The surface this binder covers pairs an exposed β-strand with a greasy patch beside it, formed by a helix and the loop leading into it. It belongs to a Roadblock/LAMTOR2 domain-containing protein from Nitrosotalea, and the binder is a 75-residue minibinder. Every structure and every outcome described here was predicted by computation and judged at the modelled interface; nothing was measured in a laboratory.

Target sequence: MQIGLKSLQNFESGSHSPEIFEPVCNMILNLDSNIRFVGVMNNKGKLLTASVKKGVRTFITPQDQEMLLMEIALGVRMRKEHDPQLGPVNFTISYGHKMVSMNFPLDDEILCVSAEKKIDLVAIPFLILQLLEAELHKKEVDDKKNLEQEHV

Starting design: MAKKKISELTIEDVNKDGERFFVEVDNDDGDPAIFYFYFDLKNGYFKLTMSMNDSSAIEDARDVLRKFVEKVLKL

The two are predicted to dock like this:
């Protein structure tokens, strides 16, 4: 099952409030001390929310970060054109000279994680997948329940 | 792009510059998880992408990644 779903309970609005993702970003940031940054961006590369480890210095300027996020968003959108043949992407890991990045495509958003290189490359991405499925499904159920309460 | 089983991967395969390949993770239920790898270990990086159609392969996919990281990357 793909993370970031259109469930049976649909608003069909096509957009989510940044507040939906704030708890999830905080939970992910606290999964491991090697995680430096967790953010959710829309499909245009604009951050909706982010959680940053206290005291962590960035390696790039805010302008360069904005450009990198836009590149990730473009790559995710281009890859989705191949989902019929290759299946949807659950995550991508980029292991670099200074750090690890992990990207988790959602329906209309992308969750981005930045971590130190000694992070557990196996346990952490799968923990994040399971957390995303649990928390986003839980949020959909809560939203459906609230809508039914308001439908007096 | 070369298709290889995880049991066939060696450290020599990973040490080649610019090699791309994929590994299918089959389970007996028929829906595989797929890893696509790009390696440039001479320059100290790699990239991988994991895809699966449903969560039934999630444990097998994690086990394949664990074996890859431990056996091939030695991490």
């Amino acid at each position: 099952m793909q993370i970031g779903l259109k469930s049976l309970q649909n608003f069909e609005s096509g957009s989510h409030s940044p507040e939906i993702f704030e708890p999830v970003c905080n939970m992910i940031l606290n999964l491991d001390s090697n995680i430096r940054f967790v953010g959710v961006m829309n499909n245009k590369g604009k951050l909706l929310t982010a959680s940053v480890k206290k005291g962590v210095r960035t390696f790039i300027t805010p302008q360069d970060q904005e450009m990198l996020l836009m590149e990730i968003a473009l790559g995710v959108r281009m890859r989705k054109e191949h989902d019929p043949q290759l299946g949807p992407v659950n995550f991508t890991i980029s292991y670099g000279h200074k750090m690890v990045s992990m990207n988790f495509p959602l329906d209309d958003e992308i969750l981005c994680v930045s971590a130190e290189k000694k992070i557990d490359l196996v346990a952490i991405p799968f923990l994040i997948l399971q957390l995303l499925e649990a928390e986003l499904h839980k949020k959909e159920v809560d939203d459906k329940k609230n809508l039914e309460q308001e439908h007096v | 792009m070369a298709k290889k089983k995880i049991s066939e991967l060696t450290i020599e395969d990973v040490n080649k510059d610019g090699e791309r390949f994929f590994v299918e993770v089959d389970n007996d239920d028929g829906d595989p998880a797929i890893f696509y790898f790009y390696f440039d270990l001479k320059n100290g990086y790699f990239k991988l992408t994991m895809s699966m159609n449903d969560s039934s392969a999630i444990e097998d996919a994690r086990d394949v990644l664990r074996k890859f990281v431990e056996k091939v990357l030695k991490l």

On the target, the strand runs from Asn90 to Tyr95. Loop residues Gly87 to Val89 precede it, and Gly96 and His97 follow it. The neighboring patch includes Leu121, Val122 and Phe126.

The starting design met this surface with two elements. Its third strand lay alongside the target strand, with Phe46, Leu48 and Met50 forming backbone-to-backbone hydrogen bonds. Its second helix placed Ile58, Ala61, Arg62 and Leu65 against Phe126, while Leu65, Arg66 and Val69 met Val122. This design was the first reference. Each variant was compared with the reference of its moment, and replaced it only when predicted to be better.

## Ala61Leu

Ala61 sat on the binder's second helix, its small methyl side chain resting against the target's Phe126. This variant put a larger, still nonpolar leucine there.

The replacement was computed to be unfavorable, so the starting design remained the reference. Leu61 kept the contact with Phe126 and added one with Asn90, but the binder's Met50 lost its contacts with both of those residues. The larger side chain probably crowded its neighbor.

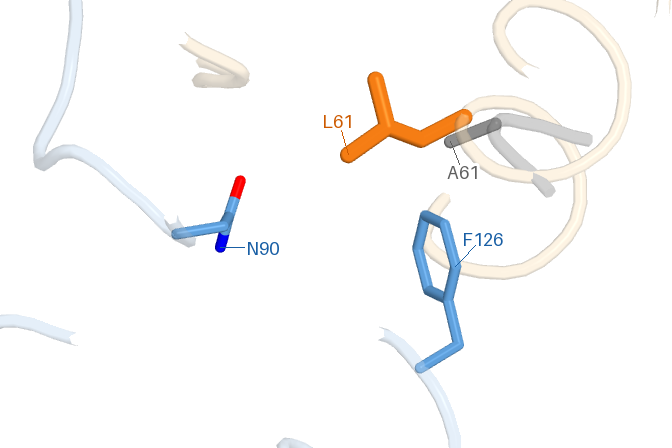
Ala61Leu beside the target's Asn90 and Phe126, with the old side chain in gray, the new one in orange and the target's residues in blue. Only one of the repeated predictions is pictured each time, with dashes for its possible hydrogen bonds; the text counts only contacts that most of the models share.

## Phe35Tyr

Phe35, on the binder's second strand, only grazed the target's Phe126. Tyrosine kept the aromatic ring and added a polar hydroxyl group.

This variant was predicted to bind more weakly than the reference, which stayed in place. Tyr35 had no lasting contact with the target. The added polarity may have been unwelcome near a nonpolar ring, though so slight a contact explains little by itself.

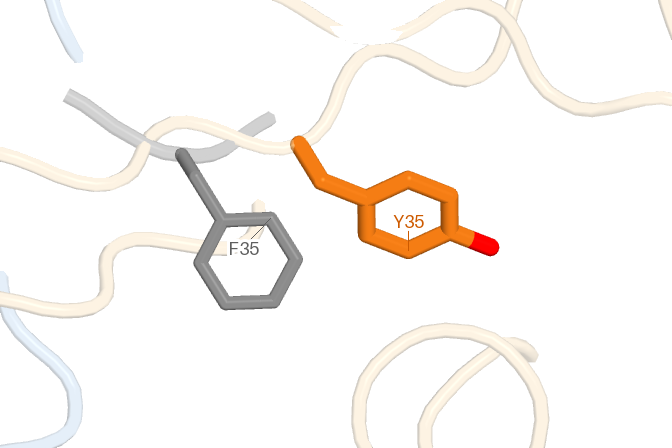
Phe35Tyr on the binder's second strand, where no target residue is close enough to be drawn.

## Met52Leu

Met52 sat in a binder loop just after the third strand, where its backbone formed a hydrogen bond with the target's Asn90. Leucine exchanged one nonpolar side chain for another.

The computed effect was close to neutral, and the reference did not change. The hydrogen bond to Asn90 survived, and the binder's Tyr36 gained a contact with Leu86. Since residue 52 met the target through its backbone, a similar side chain probably made little difference.

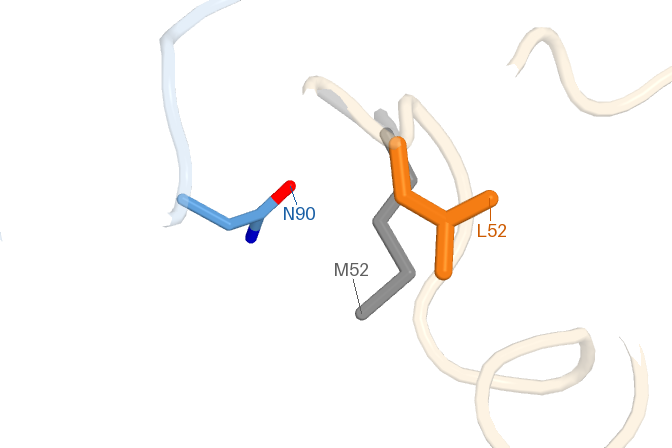
Met52Leu beside the target's Asn90.

## Met50Ser

Met50, on the binder's third strand, shared backbone hydrogen bonds with the target's Asn90 and Phe91. Its long nonpolar side chain also reached Asn90, Phe91 and Phe126. Serine is much shorter, and polar.

The replacement was computed to be strongly unfavorable, and the reference was kept. The prediction no longer settled on a reliable placement of the binder, so no contacts can be credited to Ser50. A likely reason is the loss of nonpolar bulk beside two phenylalanines.

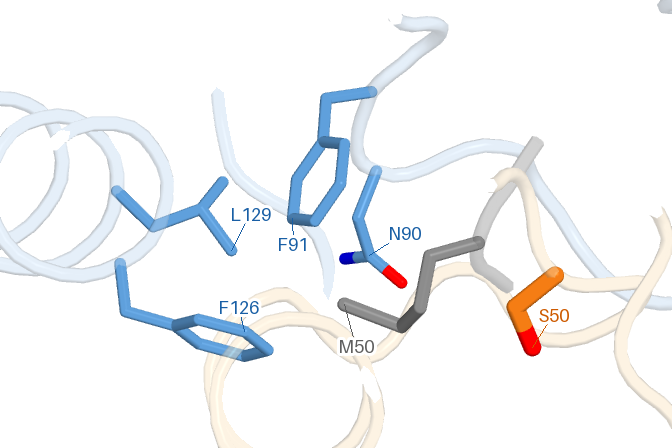
Met50Ser beside the target's Asn90, Phe91, Phe126 and Leu129.

## Leu48Val

Leu48, also on the third strand, formed backbone hydrogen bonds with the target's Ile93 and rested its side chain on the same residue. Valine is nonpolar too, but shorter.

This variant was predicted to bind more tightly, and it became the new reference. Val48 kept the backbone pairing while its side chain drew back from Ile93; elsewhere, Tyr36 gained a contact with Leu86. The smaller side chain may simply have fitted better, since the direct contacts at this position did not increase.

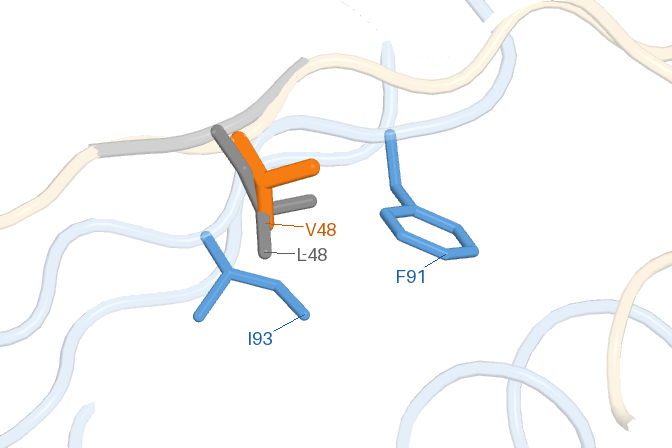
Leu48Val beside the target's Phe91 and Ile93.

## Asn43Ser with Ala61Phe

Two replacements were made together. Asn43, in the loop before the third strand, lightly touched the target's His97, and serine shortened it. Ala61, against Phe126, became a bulky aromatic phenylalanine.

The pair was predicted to bind far more weakly, leaving the Leu48Val design as the reference. Ser43 lost touch with His97, while Phe61 still rested on Phe126. Ser51 even gained side-chain hydrogen bonds to the backbone of Leu86 and Gly87, and Arg62 gained a contact with Val122. The contacts therefore do not explain the large drop. Excess bulk at position 61 is a possible cause, but the two changes were not separated.

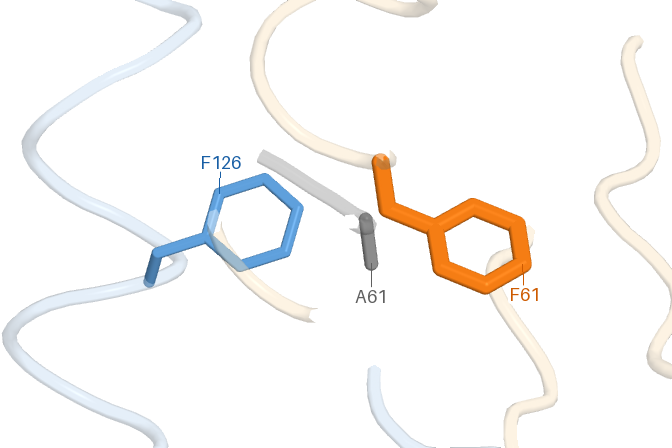
Ala61Phe beside the target's Phe126.

## Met52Ala with Ala61Leu

This variant trimmed Met52, whose backbone was bonded to Asn90, down to alanine. It also placed leucine at position 61, against Phe126.

The combination was computed to be unfavorable, and the reference held. Both original contacts remained: Ala52 still bonded to Asn90 through its backbone, and Leu61 still lay against Phe126. Leu61 had also been unfavorable alone, in the starting design, so its size may have contributed here, but the share due to Ala52 is unknown.

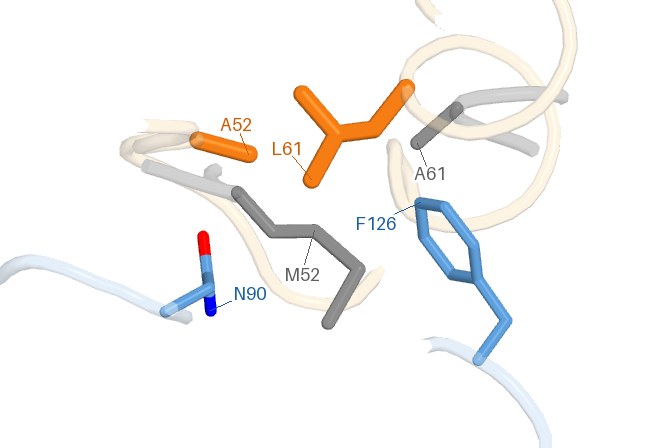
Met52Ala and Ala61Leu beside the target's Asn90 and Phe126.

## Leu65Lys with Leu75Gly

Leu65, on the second helix, lay among the target's Phe91, Val122 and Phe126; lysine brought a positive charge there. Leu75, at the very end of the chain, rested on Tyr95; glycine removed its side chain altogether.

Together they were predicted to bind far more weakly, so the reference was unchanged. The binder's placement became unreliable, leaving no contacts to interpret at either position. A charge among nonpolar residues is a plausible cause, although the loss of Leu75 could also have mattered.

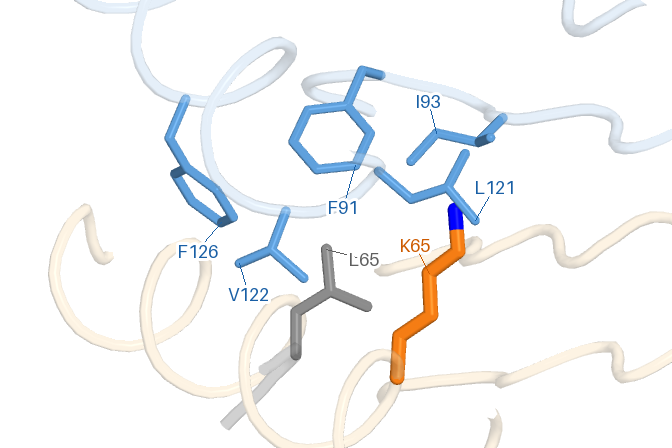
Leu65Lys beside the target's Phe91, Ile93, Leu121, Val122 and Phe126.

## Gly44Met

Gly44 sat in the loop leading into the third strand and made only marginal contact with the target's Tyr95. Methionine gave this position a long, flexible, nonpolar side chain.

The replacement was computed to be favorable and was carried into the new reference. Met44 touched Tyr95 and Gly96, but only lightly. Arg62 gained a contact with Val122, and Tyr36 lost its contact with Leu86. Added nonpolar surface near Tyr95 may have helped, though these modest contacts do not fully account for the gain.

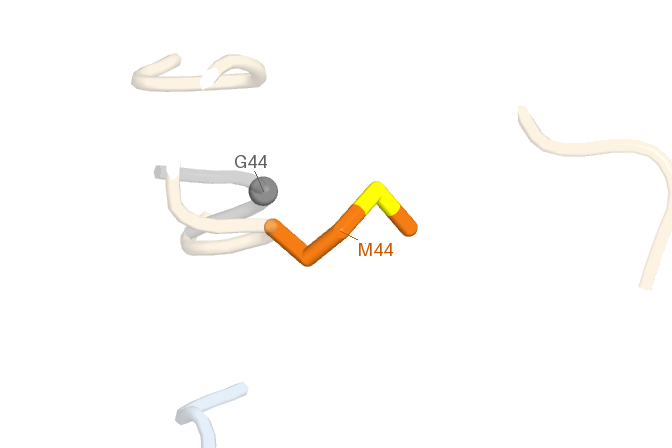
Gly44Met in the binder's loop, where no target residue is close enough to be drawn.

## Phe46Val with Met50Thr

Both replacements fell on the third strand. Phe46 paired with Tyr95 through the backbone and laid its ring against it; valine was smaller and not aromatic. Met50 again contacted Asn90, Phe91 and Phe126; threonine was shorter and more polar.

The pair was predicted to bind far more weakly, and the Gly44Met design stayed the reference. Neither new residue had a dependable position against the target. Losing nonpolar bulk at two neighboring contact points probably hurt, but the test cannot divide the blame.

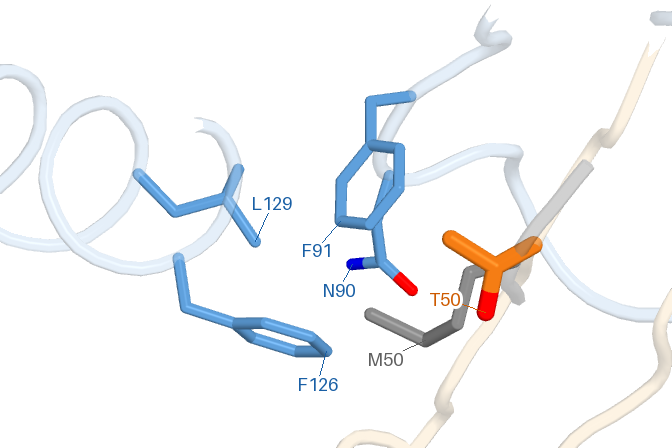
Met50Thr beside the target's Asn90, Phe91, Phe126 and Leu129.

## Val14Ala with Lys47Glu

Val14, on the first helix, had no lasting contact with the target, and alanine made it smaller. Lys47, on the third strand, rested on Thr92, and glutamate reversed its charge from positive to negative.

This variant was predicted to bind more tightly and became the new reference. Ala14 still stood clear of the target, while Glu47 moved its contact from Thr92 to Ser94. Tyr45 also reached Ser94, and Tyr36 gained a side-chain hydrogen bond to the backbone of Leu86, while Arg62 lost Val122. The charge change at the interface may have helped, but it was never tested apart from Val14Ala.

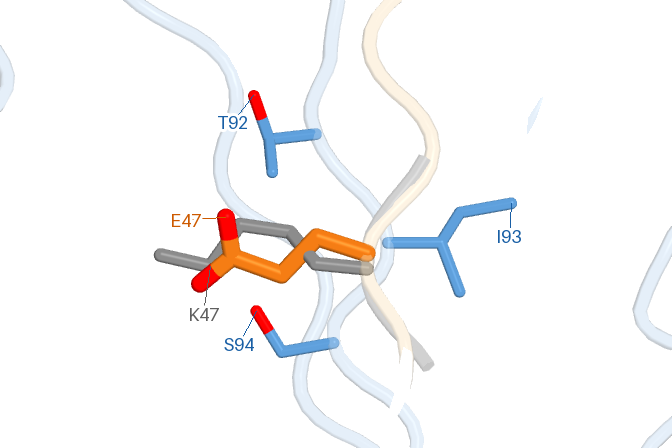
Lys47Glu beside the target's Thr92, Ile93 and Ser94.

## Met52Gln with Leu65Gln

Here, two nonpolar residues became polar glutamines. Met52 bonded to Asn90 through its backbone, and Leu65 lay against Val122 and Phe126.

The result was computed to be strongly unfavorable, so the reference stayed put. Gln52 kept its backbone bond. Gln65 touched Phe91 and Phe126 and formed a side-chain hydrogen bond to the backbone of Leu121, but lost Val122. Tyr36 also lost its hydrogen bond to Leu86. Polarity in a largely nonpolar patch probably cost more than the new bond returned, though the pair was not separated.

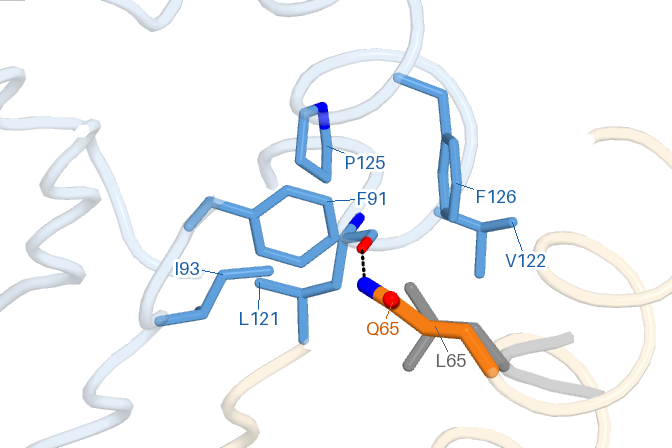
Leu65Gln beside the target's Phe91, Ile93, Leu121, Val122, Pro125 and Phe126.

## Asn53Asp with Leu65Phe

Asn53, in the loop after the third strand, brushed the target's Pro88; aspartate gave it a negative charge. Leu65, against Val122 and Phe126, became the larger, aromatic phenylalanine.

Overall, this variant was predicted to bind about as well as the reference, which was retained. Asp53 made a fuller contact with Pro88. Phe65 kept Val122 and exchanged Phe126 for Ile93, while Ile58 lost Gln130. Keeping position 65 nonpolar may have limited the harm, but opposing effects from the two changes could also have canceled.

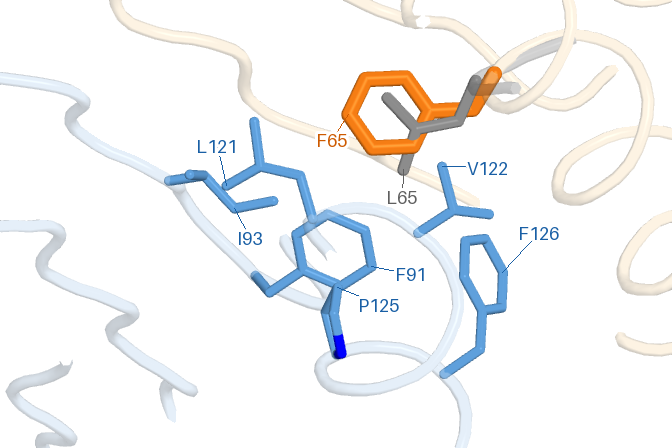
Leu65Phe beside the target's Phe91, Ile93, Leu121, Val122, Pro125 and Phe126.

## Thr49Ser

Thr49, on the third strand, rested on the target's Val89 and formed a hydrogen bond with Thr92. Serine kept the hydroxyl group but dropped a methyl group.

The replacement was computed to be neither clearly favorable nor clearly unfavorable, and the reference remained. Ser49 kept the hydrogen bond to Thr92 and lost the contact with Val89; Tyr45 also lost Ser94. The retained hydroxyl may explain why so little changed.

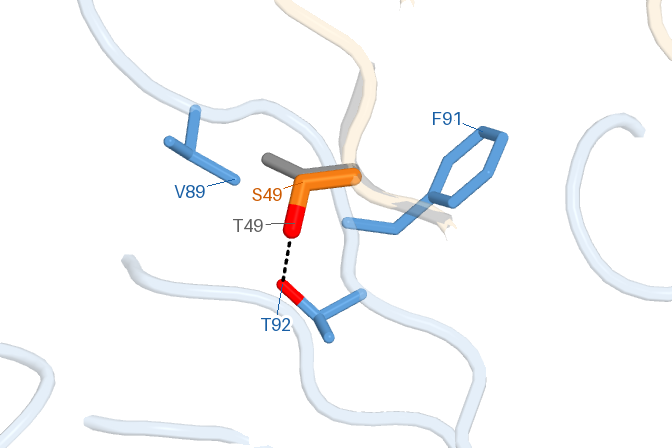
Thr49Ser beside the target's Val89, Phe91 and Thr92.

## Met50Arg

Met50 still paired with Asn90 and Phe91 through its backbone and reached Asn90, Phe91 and Phe126 with its side chain. Arginine was long as well, but positively charged.

This variant was predicted to bind far more weakly, and the reference was kept. The binder again lost a trustworthy placement, so Arg50's contacts cannot be read. Length alone evidently did not suffice in the model; the charge was probably poorly suited to the two phenylalanines.

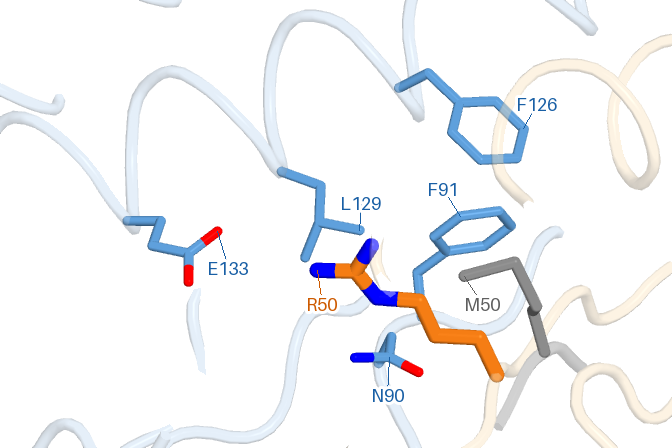
Met50Arg beside the target's Asn90, Phe91, Phe126, Leu129 and Glu133.

## Asn43Glu with Arg62Ala

In the current reference, Asn43 had no lasting contact with the target; glutamate made it longer and negatively charged. Arg62, on the second helix, lay against Phe126; alanine removed its charge and most of its length.

Together they were computed to be favorable, and the variant became the reference. Glu43 lightly touched His97, and Ala62 still met Phe126, while Val69 lost Val122. Removing a charge beside a nonpolar ring may have helped, but the contribution of each replacement remains unknown.

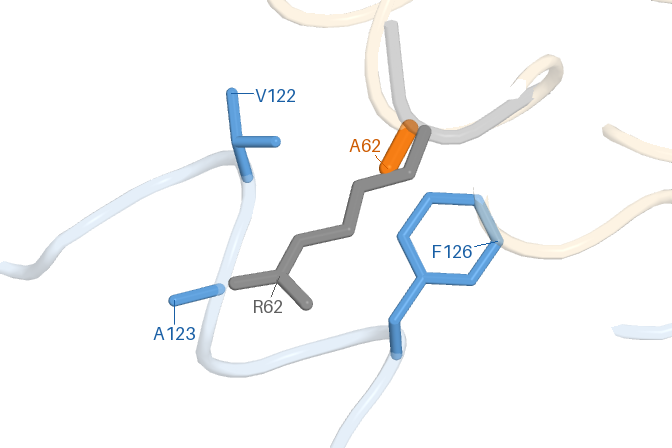
Arg62Ala beside the target's Val122, Ala123 and Phe126.

## The overall best

The last reference was also the best design overall, predicted to bind far more tightly than the starting one. It combined Asn43Glu, Gly44Met, Lys47Glu, Leu48Val and Arg62Ala with Val14Ala, which lay away from the interface.

Final design: MAKKKISELTIEDANKDGERFFVEVDNDDGDPAIFYFYFDLKEMYFEVTMSMNDSSAIEDAADVLRKFVEKVLKL

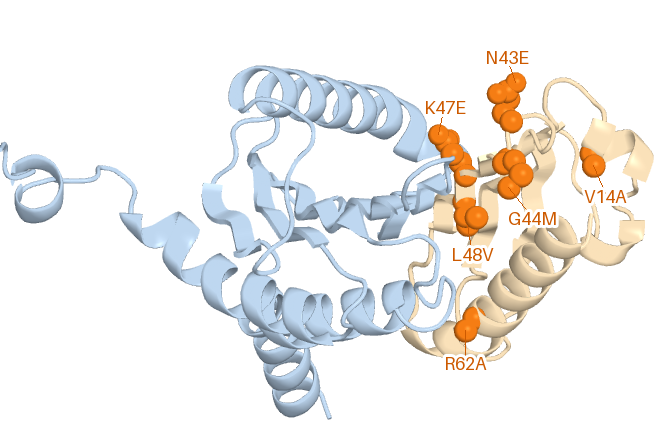
The whole final complex, with the target in pale blue, the binder in pale orange and the side chains that differ from the start shown as orange spheres.

## What this target wants from a binder

The predictions favor a strand that pairs with Asn90 to Tyr95, backed by a helix with a nonpolar face toward Val122 and Phe126. Met50 is the clearest anchor: serine and arginine were each strongly unfavorable alone, so this position seems to need a long, uncharged, nonpolar side chain. At position 48, valine was favored over leucine. Phe46 suits Tyr95 in the model, but it was tested only alongside a change at Met50.

On the helix, position 61 favors small alanine; leucine was unfavorable alone, and phenylalanine did badly in a pair. Position 65 appears to want a nonpolar side chain, since the pairs containing lysine or glutamine fell sharply while the one with phenylalanine held level. Alanine at position 62 is promising, but arrived together with Glu43.

Around the edges, Met44 was favorable alone, and Glu47 was favorable in company with Ala14. Position 49 tolerated serine, and position 52 tolerated leucine while its backbone held Asn90. Phe35 was better left without a hydroxyl group. Above all, the predictions advise against polar or charged side chains facing Phe91 and Phe126, and against extra bulk at position 61.